User: The target is a bacterial toxin of the RelE/ParE family, from a type II toxin-antitoxin system.

Its sequence is: MSEGPPSPSYEIRVERAAAKALAKRVRQEDAERIRRAIDDLAAEPRPPQSIELRGREGRRLRVGDYRVIYEVDDDELIVTVLGVGHRRDVYR

The starting 92-residue minibinder is: SEEQLYDRALDDLPDEMDRQVERSLDESPNMPLDASSERVFRRVMRRLEEKYPDLREQHPAIYQRLRNIARDEIPDDVETVARRRAEARARQ

Computed backbone of the complex, before any changes:
């Protein structure tokens, strides 16, 4: 039943910790790629590069060596980005 | 402390995943990627338990956190390395 009426775009909200990580801990080139991938979640919140996380709520989007931790609220049409980090650091 | 143990094991985890992904793809280049992922997962968890022998029994919460991370990350790692190898071959 994935073919109901087209979904409107989701609003993207980025929590302070994730915004700080993008601004301070990610190279500018990588940060732009990550921001673009985050923006694309507005049209498709569950892309193939994303998985449901085990053992906690939320999803994880892969962008190269980086990971974006986020949640999707389909009732409010909101994607909330909770964390951004390198695969080596994001689970710390 | 338990958080120090988690931090040490989490520091080891990405390198162990990388080693076992490379090993599995070297040993069995034609193995389906889902089978390779399962073998890598088993090997990684065995190595962690060997290095931290009290982990599973005495620290089940952090053991489960590490297990979930490995389960979420290893399929992506296998796919990424397999794709990079295929691309390198195509340039030849």
């Amino acid at each position: 039943m994935s073919e109901g009426p087209p979904s409107p775009s989701y609003e993207i909200r980025v929590e302070r910790a994730a915004a700080k990580a993008l601004a301070k801990r990610v190279r500018q080139e990588d940060a732009e790629r990550i921001r673009r991938a985050i923006d694309d979640l507005a049209a498709e919140p569950r892309p193939p590069q994303s998985i449901e996380l085990r053992g906690r709520e939320g999803r994880r989007l892969r962008v190269g060596d980086y990971r974006v931790i986020y949640e999707v609220d389909d009732d409010e049409l909101i994607v909330t980005v909770l964390g951004v980090g390198h695969r080596r650091d994001v689970y710390r | 402390s338990e958080e120090q143990l988690y931090d040490r094991a989490l520091d080891d985890l990405p390198d162990e995943m990388d080693r076992q992904v490379e090993r599995s793809l070297d040993e069995s280049p034609n193995m389906p990627l889902d089978a390779s992922s399962e073998r890598v997962f088993r090997r990684v968890m065995r190595r962690l338990e060997e290095k931290y022998p009290d982990l599973r029994e005495q620290h089940p919460a952090i053991y489960q956190r590490l297990r979930n991370i490995a389960r979420d990350e290893i399929p992506d790692d296998v796919e990424t390395v397999a794709r990079r190898r295929a691309e390198a071959r195509a340039r030849q």

What is the site like?

Model: It is rich in arginine. The target's strands supply Ile51, Glu52, Arg60, Arg62 and Arg67, and its loops add Leu53, Arg54, Gly55, Asp65, Arg87, Arg88, Tyr91 and Arg92. The binder faces them with helices 1 and 3. All structures and binding effects here are computed, and only experiments could confirm them. Each mutant is compared with the incumbent, the best design so far.

User: What does D72P do?

Model: Its predicted effect is strongly negative. In binder helix 3, Asp72 rests against target Ile51, forms a salt bridge with Arg54 and makes backbone-mediated hydrogen bonds with Arg54 and Arg60. The mutant has no reliable pose. Proline removes the charge and probably distorts the helix too.

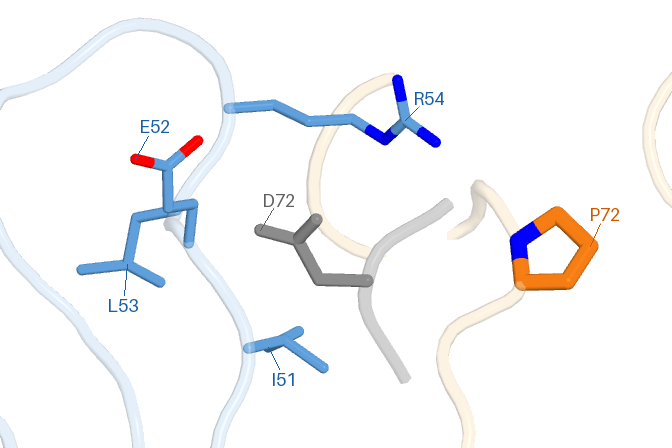
D72P is overlaid on the earlier pose, with the old side chain gray, the new one orange and target residues Ile51 to Arg54 blue. Throughout, dashed lines are the polar contacts of just the one model drawn; some don't hold up in repeat predictions, and the text doesn't count them.

User: And D7S?

Model: The predicted effect is neutral. Asp7, in binder helix 1, only grazes target Arg92, and serine does the same.

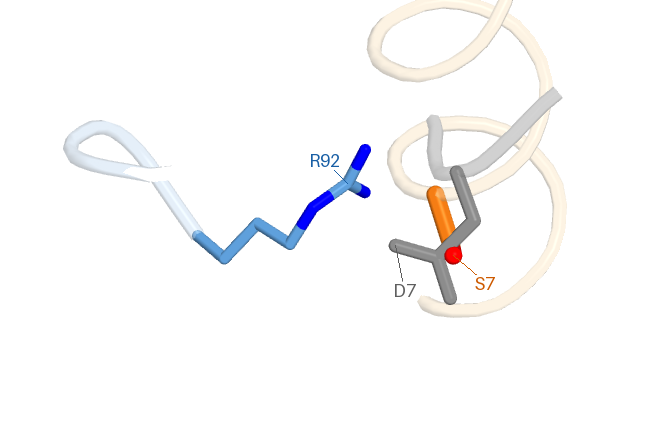
D7S is shown beside target Arg92.

User: What about E73K?

Model: A large negative effect is predicted. Glu73 in binder helix 3 pairs with target Arg60 and Arg67 and hydrogen-bonds to Tyr91. Lysine would bring positive charge between those arginines, which may be why the mutant cannot be placed with confidence.

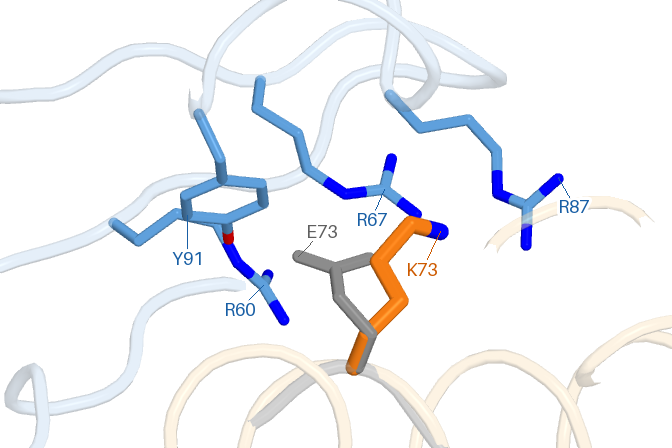
E73K is overlaid on the earlier pose among target Arg60, Arg67, Arg87 and Tyr91.

User: How does I69V fare?

Model: The prediction is essentially unchanged. Valine leans on target Tyr91 from helix 3 as isoleucine does, so the smaller side chain seems sufficient. Binder Arg83 also stops crowding target Arg62, without evident benefit.

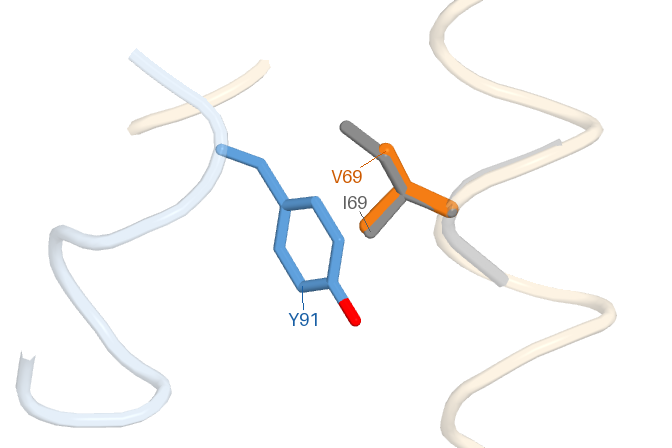
I69V appears next to target Tyr91.

User: What happens with E73Y+T80Q?

Model: The predicted effect is very negative, and no dependable pose emerges. Tyrosine cannot replace Glu73's salt bridges to target Arg60 and Arg67. Binder Thr80, further along helix 3, only brushes target Arg62, so position 73 is the likelier cause, though the swaps are not separated.

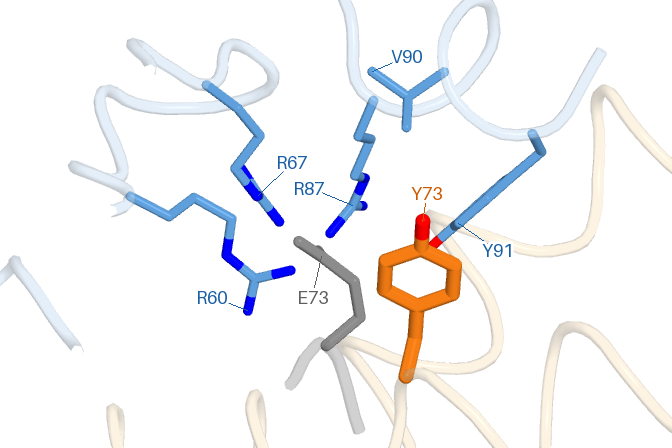
E73Y is drawn with target Arg60, Arg67, Arg87, Val90 and Tyr91.

User: And P14D?

Model: This swap has a negative predicted effect. Pro14 in binder helix 1 lies against target Arg88, and with aspartate the pose becomes uncertain. An acid looks attractive beside arginine, but this spot may prefer nonpolar packing.

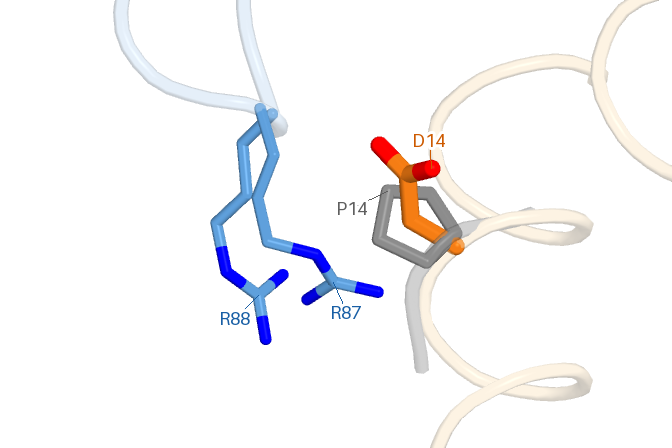
P14D is overlaid on the earlier pose near target Arg87 and Arg88.

User: What does D77T give?

Model: The predicted effect is positive, and this mutant replaces the starting design as the incumbent. Asp77 in binder helix 3 forms a salt bridge with target Arg87, whereas threonine hardly reaches it. The contacts do not explain the gain.

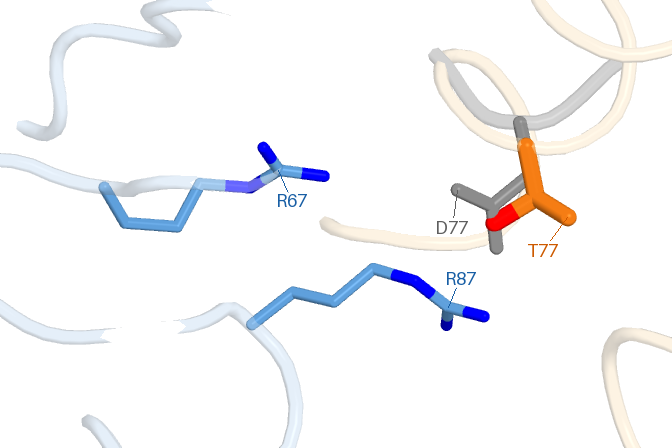
D77T is shown with target Arg67 and Arg87.

User: How about D7R?

Model: It comes out neutral in the prediction. Arginine gives up Asp7's faint touch on target Arg92, and binder Tyr6 loses its hydrogen bond to the backbone of target Tyr91. Neither contact appears essential.

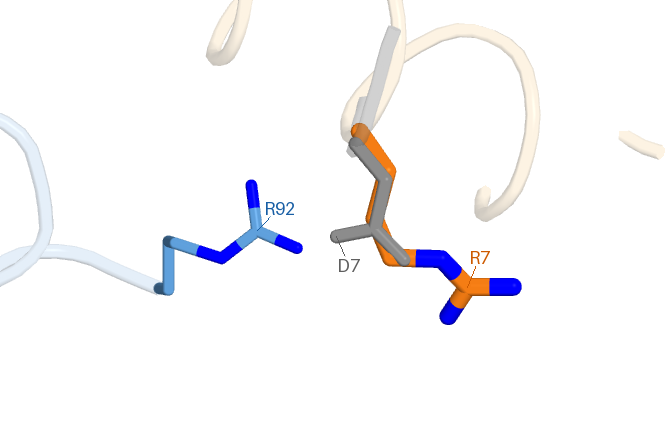
D7R appears near target Arg92.

User: And Y6F+D11K?

Model: Little change is predicted. In helix 1, phenylalanine lacks the hydroxyl that bonds to target Tyr91's backbone, and lysine drops Asp11's salt bridge to target Arg92 without finding a steady partner. These polar contacts seem dispensable.

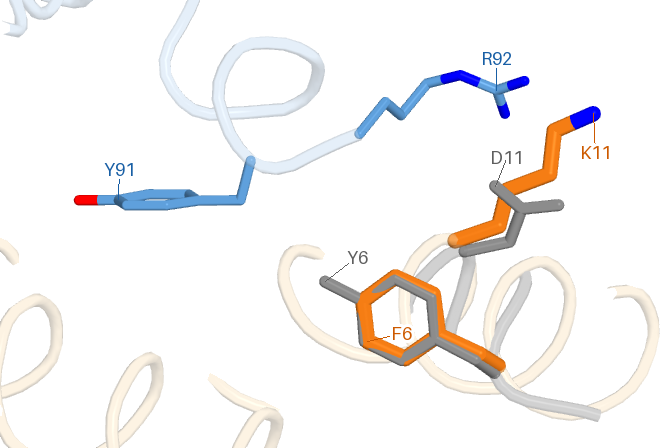
Y6F+D11K is drawn with target Tyr91 and Arg92.

User: What does N68G do?

Model: The predicted effect is negative. Asn68 in binder helix 3 sits against target Arg54, which glycine scarcely touches. Lost packing or a more flexible helix could be responsible, even though binder Arg83 no longer lies close to target Arg62.

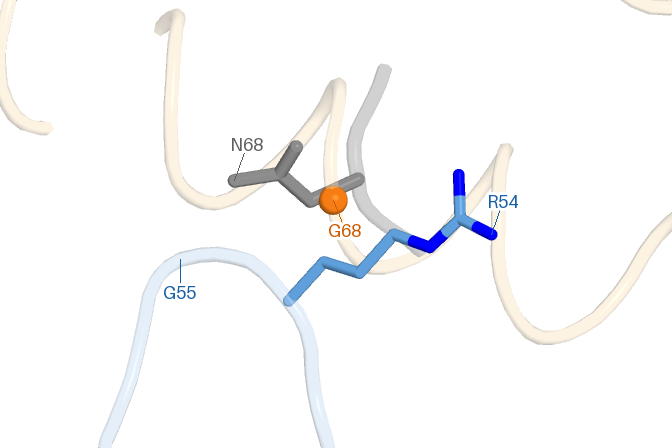
N68G is shown beside target Arg54 and Gly55.

User: What about L10A+E73V?

Model: Together they have a strongly negative predicted effect, leaving no trustworthy pose. Alanine shortens Leu10, which nestles against target Tyr91 and Arg92 from helix 1, while valine removes the acid serving target Arg60, Arg67 and Tyr91. Either loss could matter.

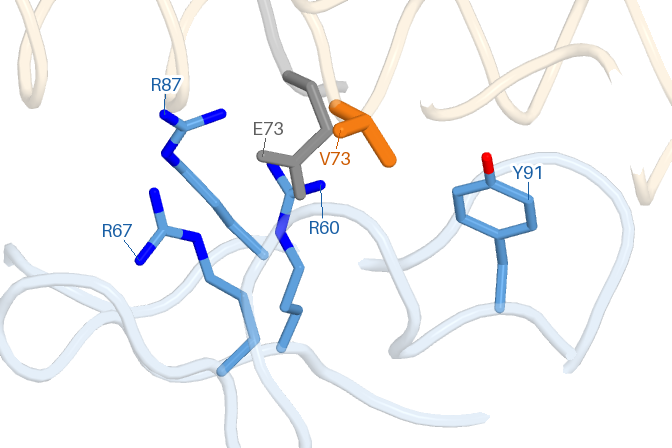
E73V appears among target Arg60, Arg67, Arg87 and Tyr91.

User: And R71K+D76W?

Model: The predicted effect is large and negative, with the pose unresolved. In the incumbent's helix 3, Arg71 lies along target Arg54, and Asp76 pairs with target Arg60 and Arg62. Trading a small acid for bulky tryptophan is the more drastic swap, but neither is assessed alone.

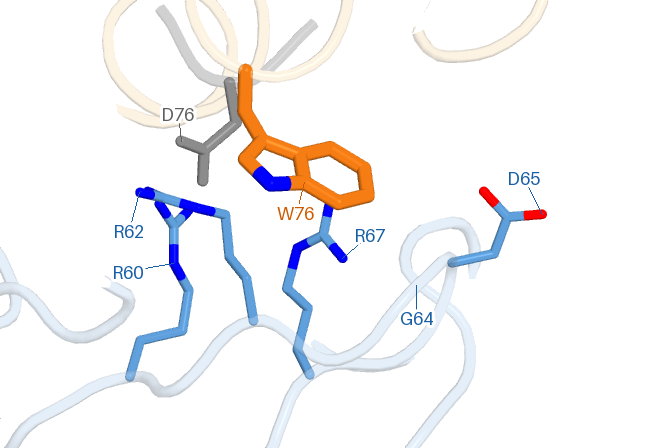
D76W is drawn with target Arg60, Arg62, Asp65 and Arg67.

User: How does D18G fare?

Model: Its effect is predicted to be sharply negative. Asp18 in binder helix 1 forms salt bridges with target Arg87 and Arg88. Glycine offers no charge and may loosen the helix, and the mutant finds no convincing placement.

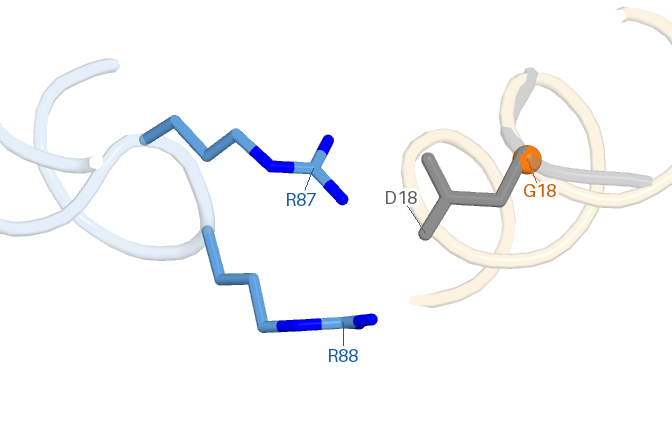
D18G is overlaid on the earlier pose beside target Arg87 and Arg88.

User: What about E73F?

Model: The predicted effect is strongly negative, with no reliable pose. Phenylalanine might pack against target Tyr91, but cannot reproduce glutamate's hydrogen bond to it or the salt bridges to Arg60 and Arg67. Every mutant lacking Glu73 fares badly, suggesting that its carboxylate is what counts.

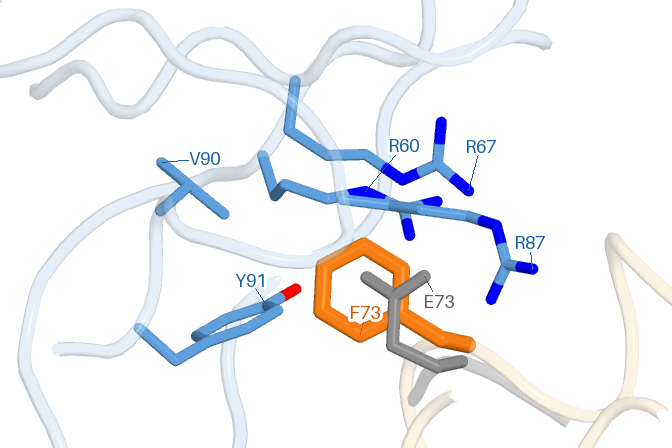
E73F is overlaid on the earlier pose among target Arg60, Arg67, Arg87 and Tyr91.

User: And R83W?

Model: No real difference is predicted. Arg83 in binder helix 3 sits near the like-charged target Arg62, while tryptophan makes no lasting contact. Any repulsion there is probably mild.

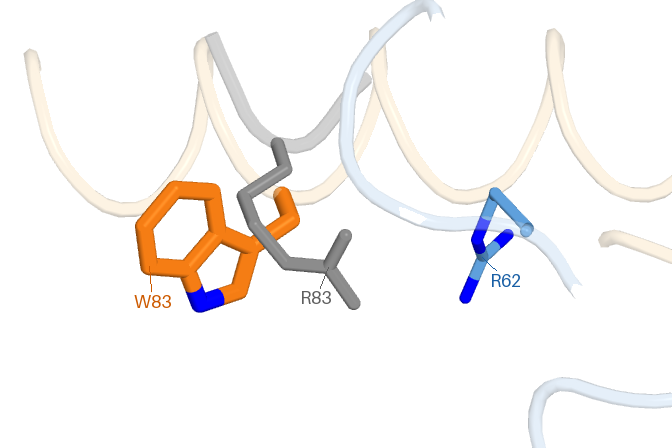
R83W is shown near target Arg62.

User: What happens with D7S+P14F?

Model: The predicted effect is strongly positive, and both swaps join D77T in the incumbent. Where Pro14 meets only target Arg88, Phe14 packs against Arg87, Arg88 and Tyr91, plausibly because an aromatic ring suits flat arginine groups and a neighboring ring. Binder Ser7 now hydrogen-bonds to target Arg92. Hydrogen bonds also appear from binder Arg65, Asp72 and Thr77 to target Tyr91, Arg60 and Arg87, respectively. D7S alone is neutral in the starting design, which points toward Phe14, although the swaps may cooperate.

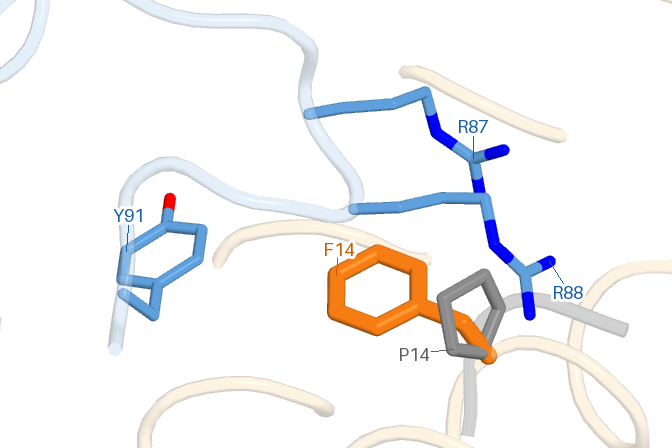
P14F is drawn with target Arg87, Arg88 and Tyr91.

User: What does D76E do?

Model: A negative effect is predicted. Glutamate keeps Asp76's salt bridges to target Arg60 and Arg62 and also reaches Arg67, but binder Asp72 loses its backbone hydrogen bond to target Arg60. The longer side chain may disturb the local fit.

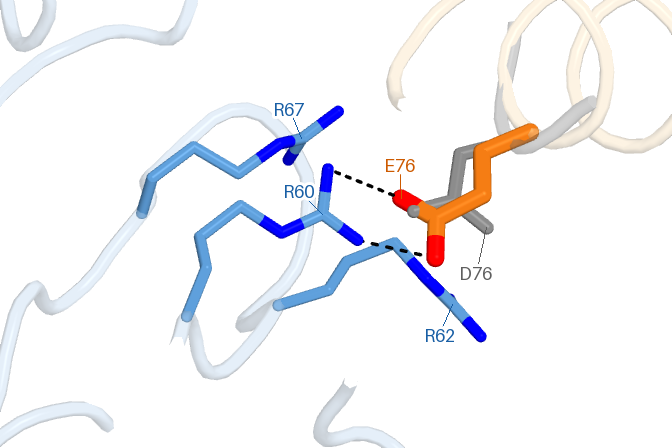
D76E appears among target Arg60, Arg62 and Arg67.

User: Which design is best overall?

Model: The one carrying D7S+P14F+D77T, which is predicted to be far better than the start and has a confidently modelled interface.

Its sequence is: SEEQLYSRALDDLFDEMDRQVERSLDESPNMPLDASSERVFRRVMRRLEEKYPDLREQHPAIYQRLRNIARDEIPDTVETVARRRAEARARQ

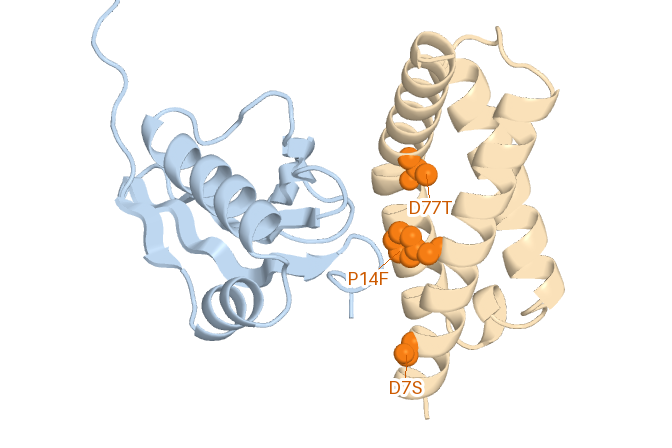
The final complex shows the target in pale blue, the binder in pale orange and the side chains changed by D7S+P14F+D77T as orange spheres.

User: So what does this target want from a binder?

Model: The predictions favor well-placed acids combined with packing. On binder helix 3, they favor Asp72 at target Arg54, Glu73 at target Arg60, Arg67 and Tyr91, and the short Asp76 at target Arg60 and Arg62, with binder Asn68 supporting the contact with Arg54. On helix 1, they favor Asp18 at target Arg87 and Arg88, and an aromatic ring at position 14, alongside Ser7. Binder positions 6, 11, 69 and 83 tolerate the swaps tried.

They disfavor proline at 72, glycine at 18 or 68, basic or hydrophobic residues at 73, and larger side chains at 76. More negative charge is not automatically helpful, even among so many arginines: aspartate does worse than proline at 14, and worse than threonine at 77.